# Antibody variants against a bacterial mannose-6-phosphate isomerase

The target was a bacterial mannose-6-phosphate isomerase: MSEKTPLEAGYGAGIIEDVRPWGKFRRFPHGDAGSIKIITVEPGGRLSLQFHDGRAEFWVVLDAGLEITVGDRVWLAAPNEEVVIPRRVPHRLRNVGRAAARILEIWIGRSAESDIVRLSDDYGRK

The starting antibody Fv had heavy (HC) and light (LC) chains, each numbered sequentially: VH: EVQLVQSGAEVKKPGASVKVSCKASGYTFDYYAIHWVRQAPGQGLEWIGGIFPEIGKPFYRRKFQGRVTMTADTSTSTVYMELSSLRSEDTAVYYCARVDFKYRGGFGYWGQGTLVTVSS VL: DVQVTQSPSSLSASVGDRVTITCRSSQNVSIRYGLSTLSWYLHKPGKAPQLLIYEISNRASGVPDRFSGSGSGTDFTLTISSLQPEDFATYYCQQRDLEYSTFGQGTKVEIK

Modelled complex:
């Protein structure tokens, strides 16, 4: 059984866009313990399919050429695309382009999920 | 070029089990889950579950939990769906299906279907 | 379990008619962040189902322009603008929550 919290209703709702005279910034919630990293995948590189019990993840695609797997959905992600990976959902990256491609990965810890409006998991996801 | 080819029709008695195979070709088997969907006579499509071949991890609709077992054999690029404790209402055409990369979650590839008949 | 309900369950129509089929999901469908989606299929006896519409409103390759999808939240619509002889079939919407799926009960479109 999966203890999934819909991150769009929680973590994603905490993303703030702040417009200034010079432009704008997007601030991603990061007040809880977690990890923020940029993953660089070389051409033809492939990460193994993984899932995690203890965290969800939020991705921001930085470069073209990344094939993303989340659950059983597979697609070629566009730059600036945002992706939520709930706990226990298999995920993978593969670079199908000709240049190194990067993704920003934010780990969403236990406390961030505990603050999110909880929705039931109707499928019993494990 | 992607193909999903299923095993042939089966006739079973109530209480027995049936194991349907789905052989995949034309793509890297580990990259995609295989789903199973059935249609009983006069009924709609019903999703049963699927499996991630790379990690051997199945996921099932709650209704079928405990009666269905899905496995994958990477060496033959084949997924199996076994349904136990068969009842007459399990009579259906069983399809395997895979998402199409282009369609972001839509099932674009389907097997030809396997008729399973459960009769006393 | 997520419930997906189609309306009507069946309808009779003539070639050239505009047909509208609705789909309601008990769970909000949000394609943002890759969390969920909604698709439409055509199914004829003896054939495998055929994907028509993906991500609410996009036609799959080879699907004629007369098919269109729309909707948001929990309510979605498939429209056939001018029914053709090959369109008499059963239509299904499919809600997906990541790897999990629920089909509507189907809408049979019959010749009047």
């Amino acid at each position: 059984m999966s203890e999934k919290t819909p991150l769009e209703a929680g973590y994603g709702a905490g993303i703030i866009e702040d417009v200034r005279p010079w432009g704008k910034f997007r601030r991603f919630p990061h007040g809880d313990a977690g990890s923020i990293k940029i993953i660089t995948v070389e051409p033809g590189g492939r990460l193994s399919l993984q899932f995690h019990d203890g965290r969800a993840e939020f991705w921001v695609v930085l470069d073209a050429g990344l094939e993303i797997t989340v659950g059983d959905r597979v697609w070629l992600a566009a730059p600036n695309e945002e992706v939520v990976i709930p706990r226990r959902v298999p995920h993978r990256l593969r670079n199908v382009g000709r240049a190194a491609a990067r993704i920003l990965e934010i780990w969403i810890g236990r406390s961030a999920e505990s603050d999110i409006v909880r929705l039931s998991d109707d499928y019993g996801r494990k | 070029e992607v193909q999903l080819v299923q095993s042939g029709a089966e006739v079973k008695k109530p209480g027995a089990s049936v194991k349907v195979s789905c052989k995949a070709s034309g793509y890297t088997f580990d990259y995609y889950a295989i789903h199973w969907v059935r249609q009983a006579p006069g009924q709609g499509l019903e999703w049963i579950g699927g499996i991630f071949p790379e990690i051997g991890k199945p996921f099932y609709r709650r209704k079928f939990q405990g009666r269905v077992t899905m496995t994958a054999d990477t060496s033959t690029s084949t997924v199996y769906m076994e349904l136990s404790s068969l009842r007459s209402e399990d009579t259906a055409v069983y399809y395997c299906a895979r998402v199409d990369f282009k369609y972001r979650g839509g099932f674009g590839y389907w097997g030809q279907g396997t008729l399973v008949t459960v009769s006393s | 379990d997520v419930q997906v309900t189609q309306s009507p369950s069946s309808l009779s129509a003539s070639v050239g008619d505009r047909v509208t089929i609705t789909c309601r999901s008990s769970q909000n469908v949000s394609i943002r962040y890759g969390l969920s989606t909604l698709s439409w299929y055509l199914h004829k006896p003896g054939k495998a189902p055929q994907l028509l519409i993906y991500e609410i409103s996009n036609r799959a390759s080879g699907v004629p322009d007369r098919f269109s999808g729309s909707g948001s939240g929990t309510d979605f619509t498939l429209t056939i603008s001018s029914l053709q002889p090959e369109d008499f079939a059963t239509y299904y919407c499919q809600q997906r929550d990541l790897e999990y799926s629920t089909f509507g009960q189907g809408t049979k479109v019959e010749i009047k």

Every structure and binding outcome described here was predicted by computation rather than measured.

(1) HC F101R replaced a CDR-H3 phenylalanine that lay against target Glu67, Val74, Trp75 and Leu76. The variant ranked about level with the starting design, which remained the template. Arginine formed a salt bridge with target Glu67 but sat near the like charge of Arg94, and the pose shifted, costing contacts with target Leu49 and Phe51. These effects may have cancelled.

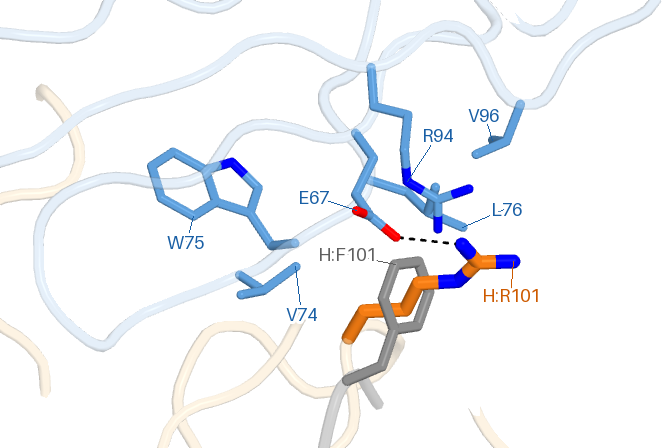
HC F101R is shown with the old side chain in gray, the new one in orange, and target residues including Glu67, Trp75 and Arg94 in blue. Throughout, dashed lines are the polar contacts of just the one model drawn; the discussion ignores those that don't recur across predictions.

(2) LC G34Q/E99T changed a CDR-L1 glycine whose backbone hydrogen-bonded to target Arg73, and a CDR-L3 glutamate that touched target Asp72 and paired with Arg125. It ranked lower than the template. No reliable pose emerged. Losing the salt bridge is a plausible cause, although neither swap was tested alone.

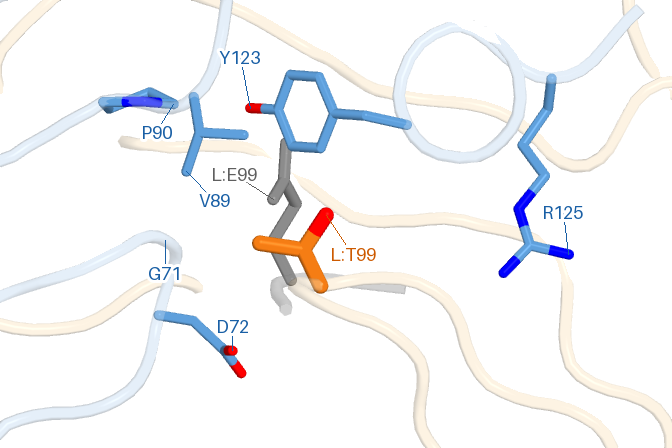
LC E99T is shown beside target Asp72, Tyr123 and Arg125.

(3) LC T102A, in CDR-L3, replaced a threonine hydrogen-bonded to target Tyr123. This variant was expected to be a weaker binder. Its placement was uncertain, but alanine lacks the hydroxyl that may have helped to position the loop.

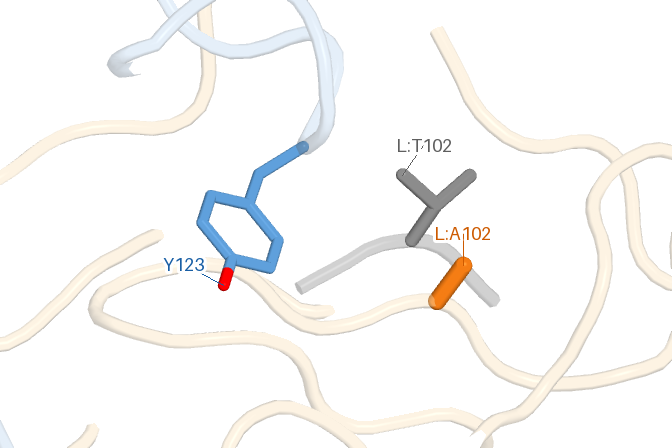
LC T102A is shown with target Tyr123.

(4) HC F52L/LC L98G altered a CDR-H2 phenylalanine resting on target Leu49, Gly71, Asp72 and Pro90, and a CDR-L3 leucine against target Pro86, Val89 and Arg125. The pair ranked far lower and gave no dependable pose. Both swaps reduced nonpolar bulk, probably loosening the packing, but their effects could not be separated.

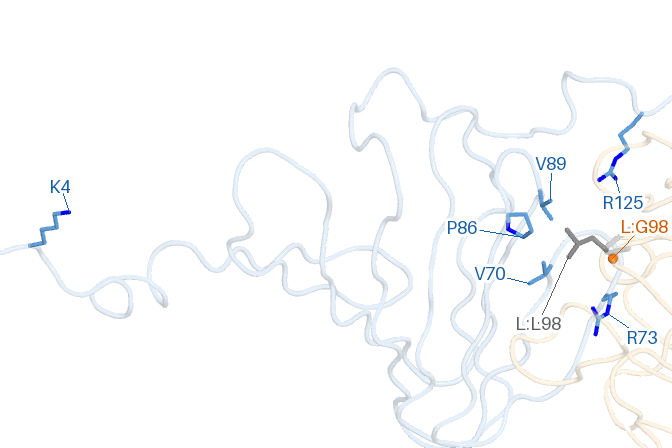
LC L98G is shown among target Pro86, Val89 and Arg125.

(5) LC T37W exchanged a CDR-L1 threonine that touched target Arg73. A much weaker binder was predicted, and the antibody could not be placed with confidence. There may have been too little room for an indole ring.

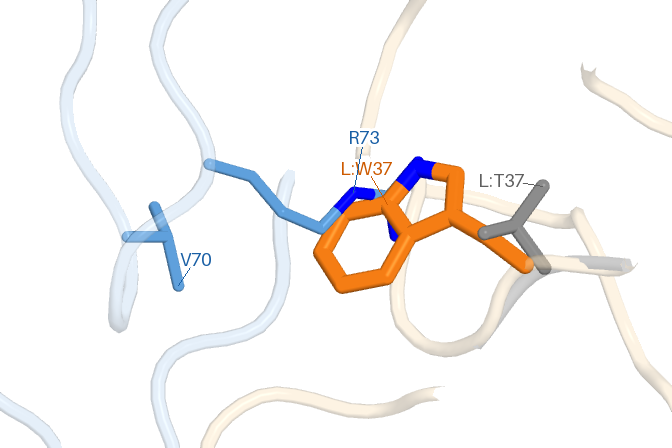
LC T37W is overlaid on the earlier pose near target Val70 and Arg73.

(6) LC L98Y replaced the leucine that contacted target Pro86, Val89 and Arg125. The variant ranked higher and became the template. Tyrosine kept those contacts, reached target Val70 and hydrogen-bonded to the backbone of Val84. A ring with a polar tip apparently suited this largely nonpolar patch, outweighing contacts lost elsewhere with target Arg73, Glu82 and Pro86.

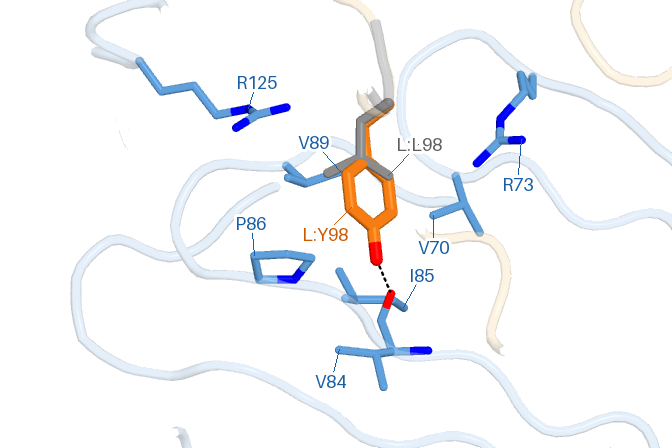
LC L98Y is shown with target Val70, Val84, Pro86, Val89 and Arg125.

(7) LC S36F/Y100W changed a CDR-L1 serine that only grazed target Arg73 and a CDR-L3 tyrosine lying against target Tyr123 and Arg125. It ranked below the template. Phenylalanine added no packing, tryptophan made no stable contact, and interactions with target Asp122 and Lys126 disappeared, although HC Val99 now met target Asp72. Loss of the tyrosine's packing may have contributed.

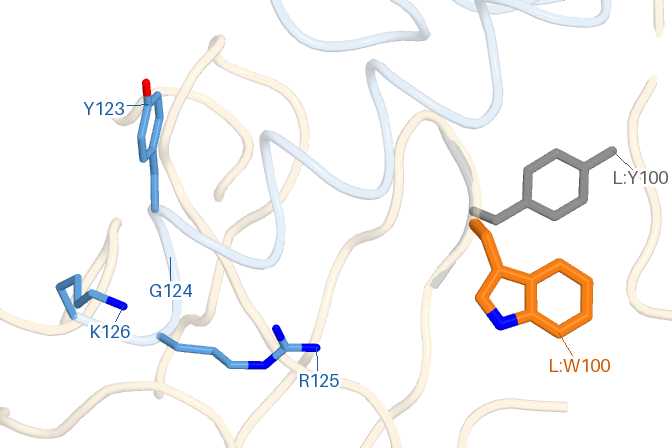
LC Y100W is shown beside target Tyr123, Arg125 and Lys126.

(8) LC Y98G substituted glycine for the tyrosine that touched target Val70, Pro86, Val89 and Arg125 and bonded to the Val84 backbone. The ranking fell sharply, and no trustworthy pose was found. Glycine presumably left the patch uncovered and made the loop more flexible.

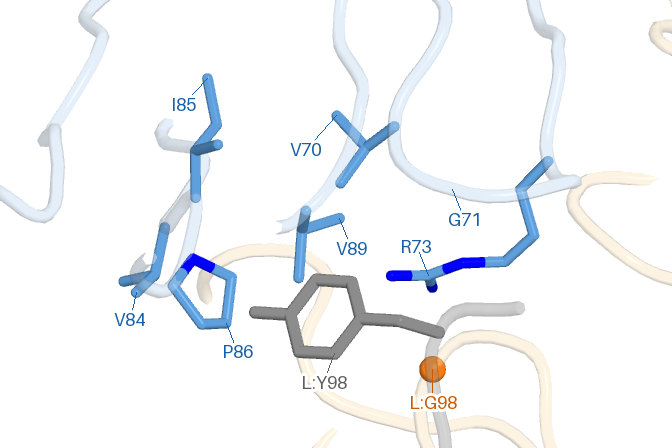
LC Y98G is shown with target Val70, Val84, Pro86 and Val89.

(9) LC R96G/S101I, both in CDR-L3, replaced an arginine salt-bridged to target Asp72 and a serine in marginal contact with target Tyr123. The variant was expected to be a far weaker binder, and its pose was unresolved. The missing charge could explain this, though crowding by isoleucine could not be excluded.

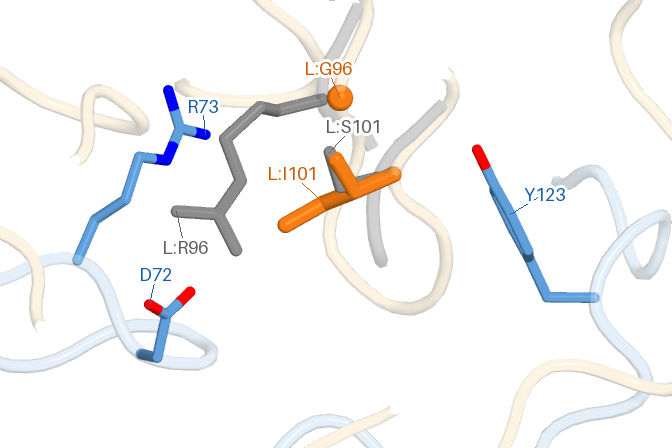
LC R96G/S101I is overlaid on the earlier pose beside target Asp72, Arg73 and Tyr123.

(10) LC Y98R put arginine in place of the tyrosine spanning target Val70, Pro86, Val89 and Arg125. It ranked far below the template, with no reliable placement. A positive charge probably fitted poorly among nonpolar residues and next to target Arg125.

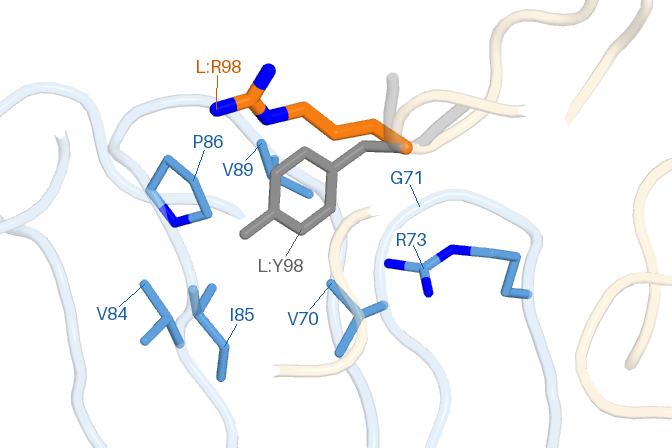
LC Y98R is shown among target Val70, Val84, Pro86 and Val89.

(11) HC E54L changed a CDR-H2 glutamate that formed salt bridges with target Arg46 and Arg92, touched Leu49 and hydrogen-bonded to its backbone. Predicted binding was much weaker, and the pose was uncertain. Leucine can make neither salt bridges nor side-chain hydrogen bonds, which likely accounted for the drop.

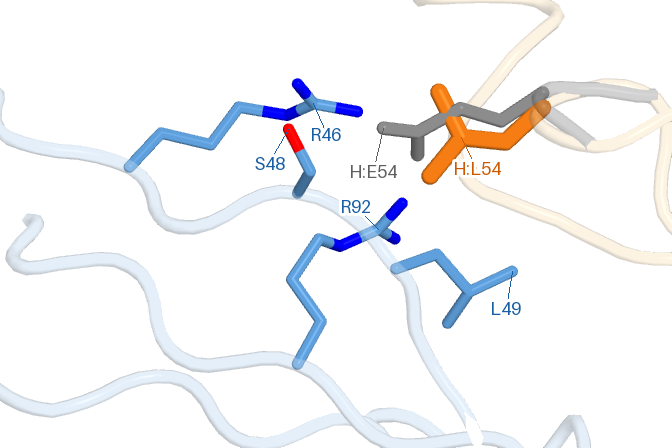
HC E54L is overlaid on the earlier pose with target Arg46, Leu49 and Arg92.

(12) HC F101R/LC G34N replaced the phenylalanine against target Glu67, Val74, Trp75 and Leu76, and the glycine whose backbone bonded to target Arg73. This variant ranked higher, and both swaps entered the template. Arginine kept the packing and paired with target Glu67, despite nearby Arg94. Asparagine hydrogen-bonded to target Arg73 and touched Trp75. Elsewhere, LC Tyr98 gained packing against target Val84, while LC Val2 lost contact with target Asp122 and LC Thr102 lost its bond to target Tyr123. Because HC F101R alone had been neutral on an earlier template, the gain probably came from asparagine or from the combination.

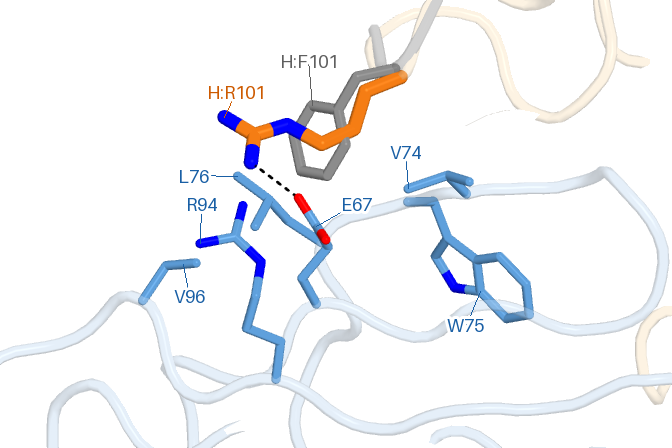
HC F101R is shown near target Glu67, Trp75 and Arg94, with the old binder overlaid on the new pose.

(13) HC V99T/LC Y100T altered a CDR-H3 valine that brushed target Asp72 and Val74, and the tyrosine against target Tyr123 and Arg125. It ranked far lower. HC Thr99 remained peripheral, and LC Thr100 held no steady contact. New interactions appeared with target Asp72, Val74 and Glu82, but hydrogen bonds to Leu49 and Arg73 were lost. The tyrosine again seemed important, although its swap was not isolated.

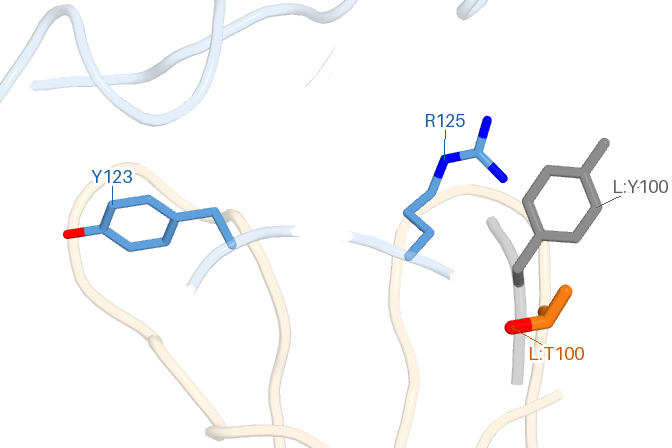
LC Y100T is shown with target Tyr123 and Arg125.

(14) HC F52Y/LC Y100P changed the phenylalanine on target Leu49, Gly71, Asp72 and Pro90, along with the tyrosine on target Tyr123 and Arg125. A far weaker binder was expected, and no convincing pose emerged. The added hydroxyl may have crowded its site, or proline may have sacrificed packing and distorted CDR-L3.

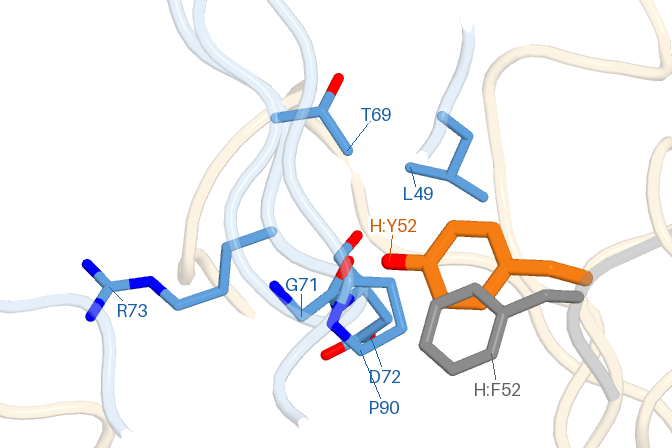
HC F52Y is overlaid on the earlier pose among target Leu49, Gly71, Asp72 and Pro90.

(15) LC Y33H/R96K replaced a CDR-L1 tyrosine and the arginine paired with target Asp72. The tyrosine had touched target Gly12, Ile15, Phe58, Glu82, Val83 and Val84, sharing a backbone hydrogen bond with the last. The variant ranked higher and became the template. Histidine covered less of the target but kept the backbone bond and added a hydrogen bond to target Glu82, while lysine preserved the salt bridge. LC Tyr98 lost its packing against target Val84. The new polar contact may have helped, but neither swap could be credited alone.

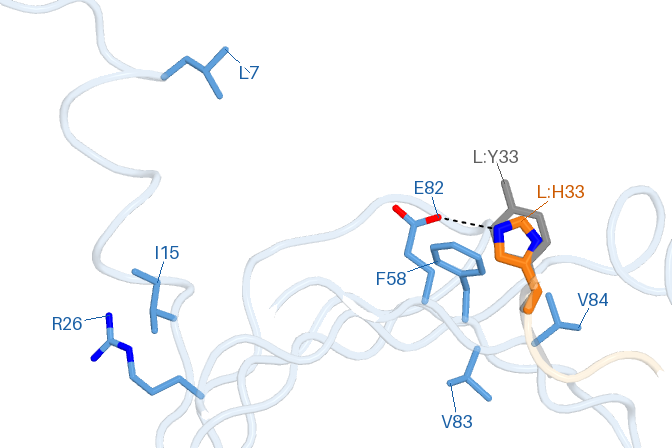
LC Y33H is shown beside target Phe58, Glu82 and Val84.

The best design overall was variant 15, carrying HC F101R and LC Y33H/G34N/R96K/L98Y. It ranked far higher than the start, and its interface was predicted with moderate confidence. Its sequence was: VH: EVQLVQSGAEVKKPGASVKVSCKASGYTFDYYAIHWVRQAPGQGLEWIGGIFPEIGKPFYRRKFQGRVTMTADTSTSTVYMELSSLRSEDTAVYYCARVDRKYRGGFGYWGQGTLVTVSS VL: DVQVTQSPSSLSASVGDRVTITCRSSQNVSIRHNLSTLSWYLHKPGKAPQLLIYEISNRASGVPDRFSGSGSGTDFTLTISSLQPEDFATYYCQQKDYEYSTFGQGTKVEIK

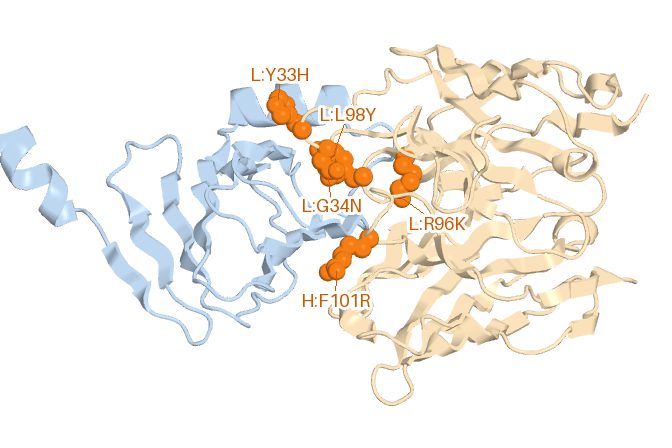
The final complex is shown with the target in pale blue, the binder in pale orange, and side chains that differ from the start as orange spheres.

Against this target, the predictions favored tyrosine at LC 98, covering target Val70, Pro86 and Val89 and bonding to the Val84 backbone, and glutamate at HC 54, facing target Arg46 and Arg92. Single swaps supported both, as well as keeping threonine at LC 37 and LC 102.

Paired swaps gave less direct support for a positive side chain at LC 96 opposite target Asp72, an acidic one at LC 99 near target Arg125, phenylalanine at HC 52 over target Leu49 and Pro90, and tyrosine at LC 100 against target Tyr123. The favored combinations also placed hydrogen-bonding histidine and asparagine at LC 33 and LC 34, and accommodated arginine at HC 101 beside target Glu67.

The predictions disfavored glycine or arginine at LC 98, leucine at HC 54, bulky tryptophan at LC 37, alanine at LC 102, and every tested combination that removed a salt-bridging charge or replaced HC Phe52 or LC Tyr100.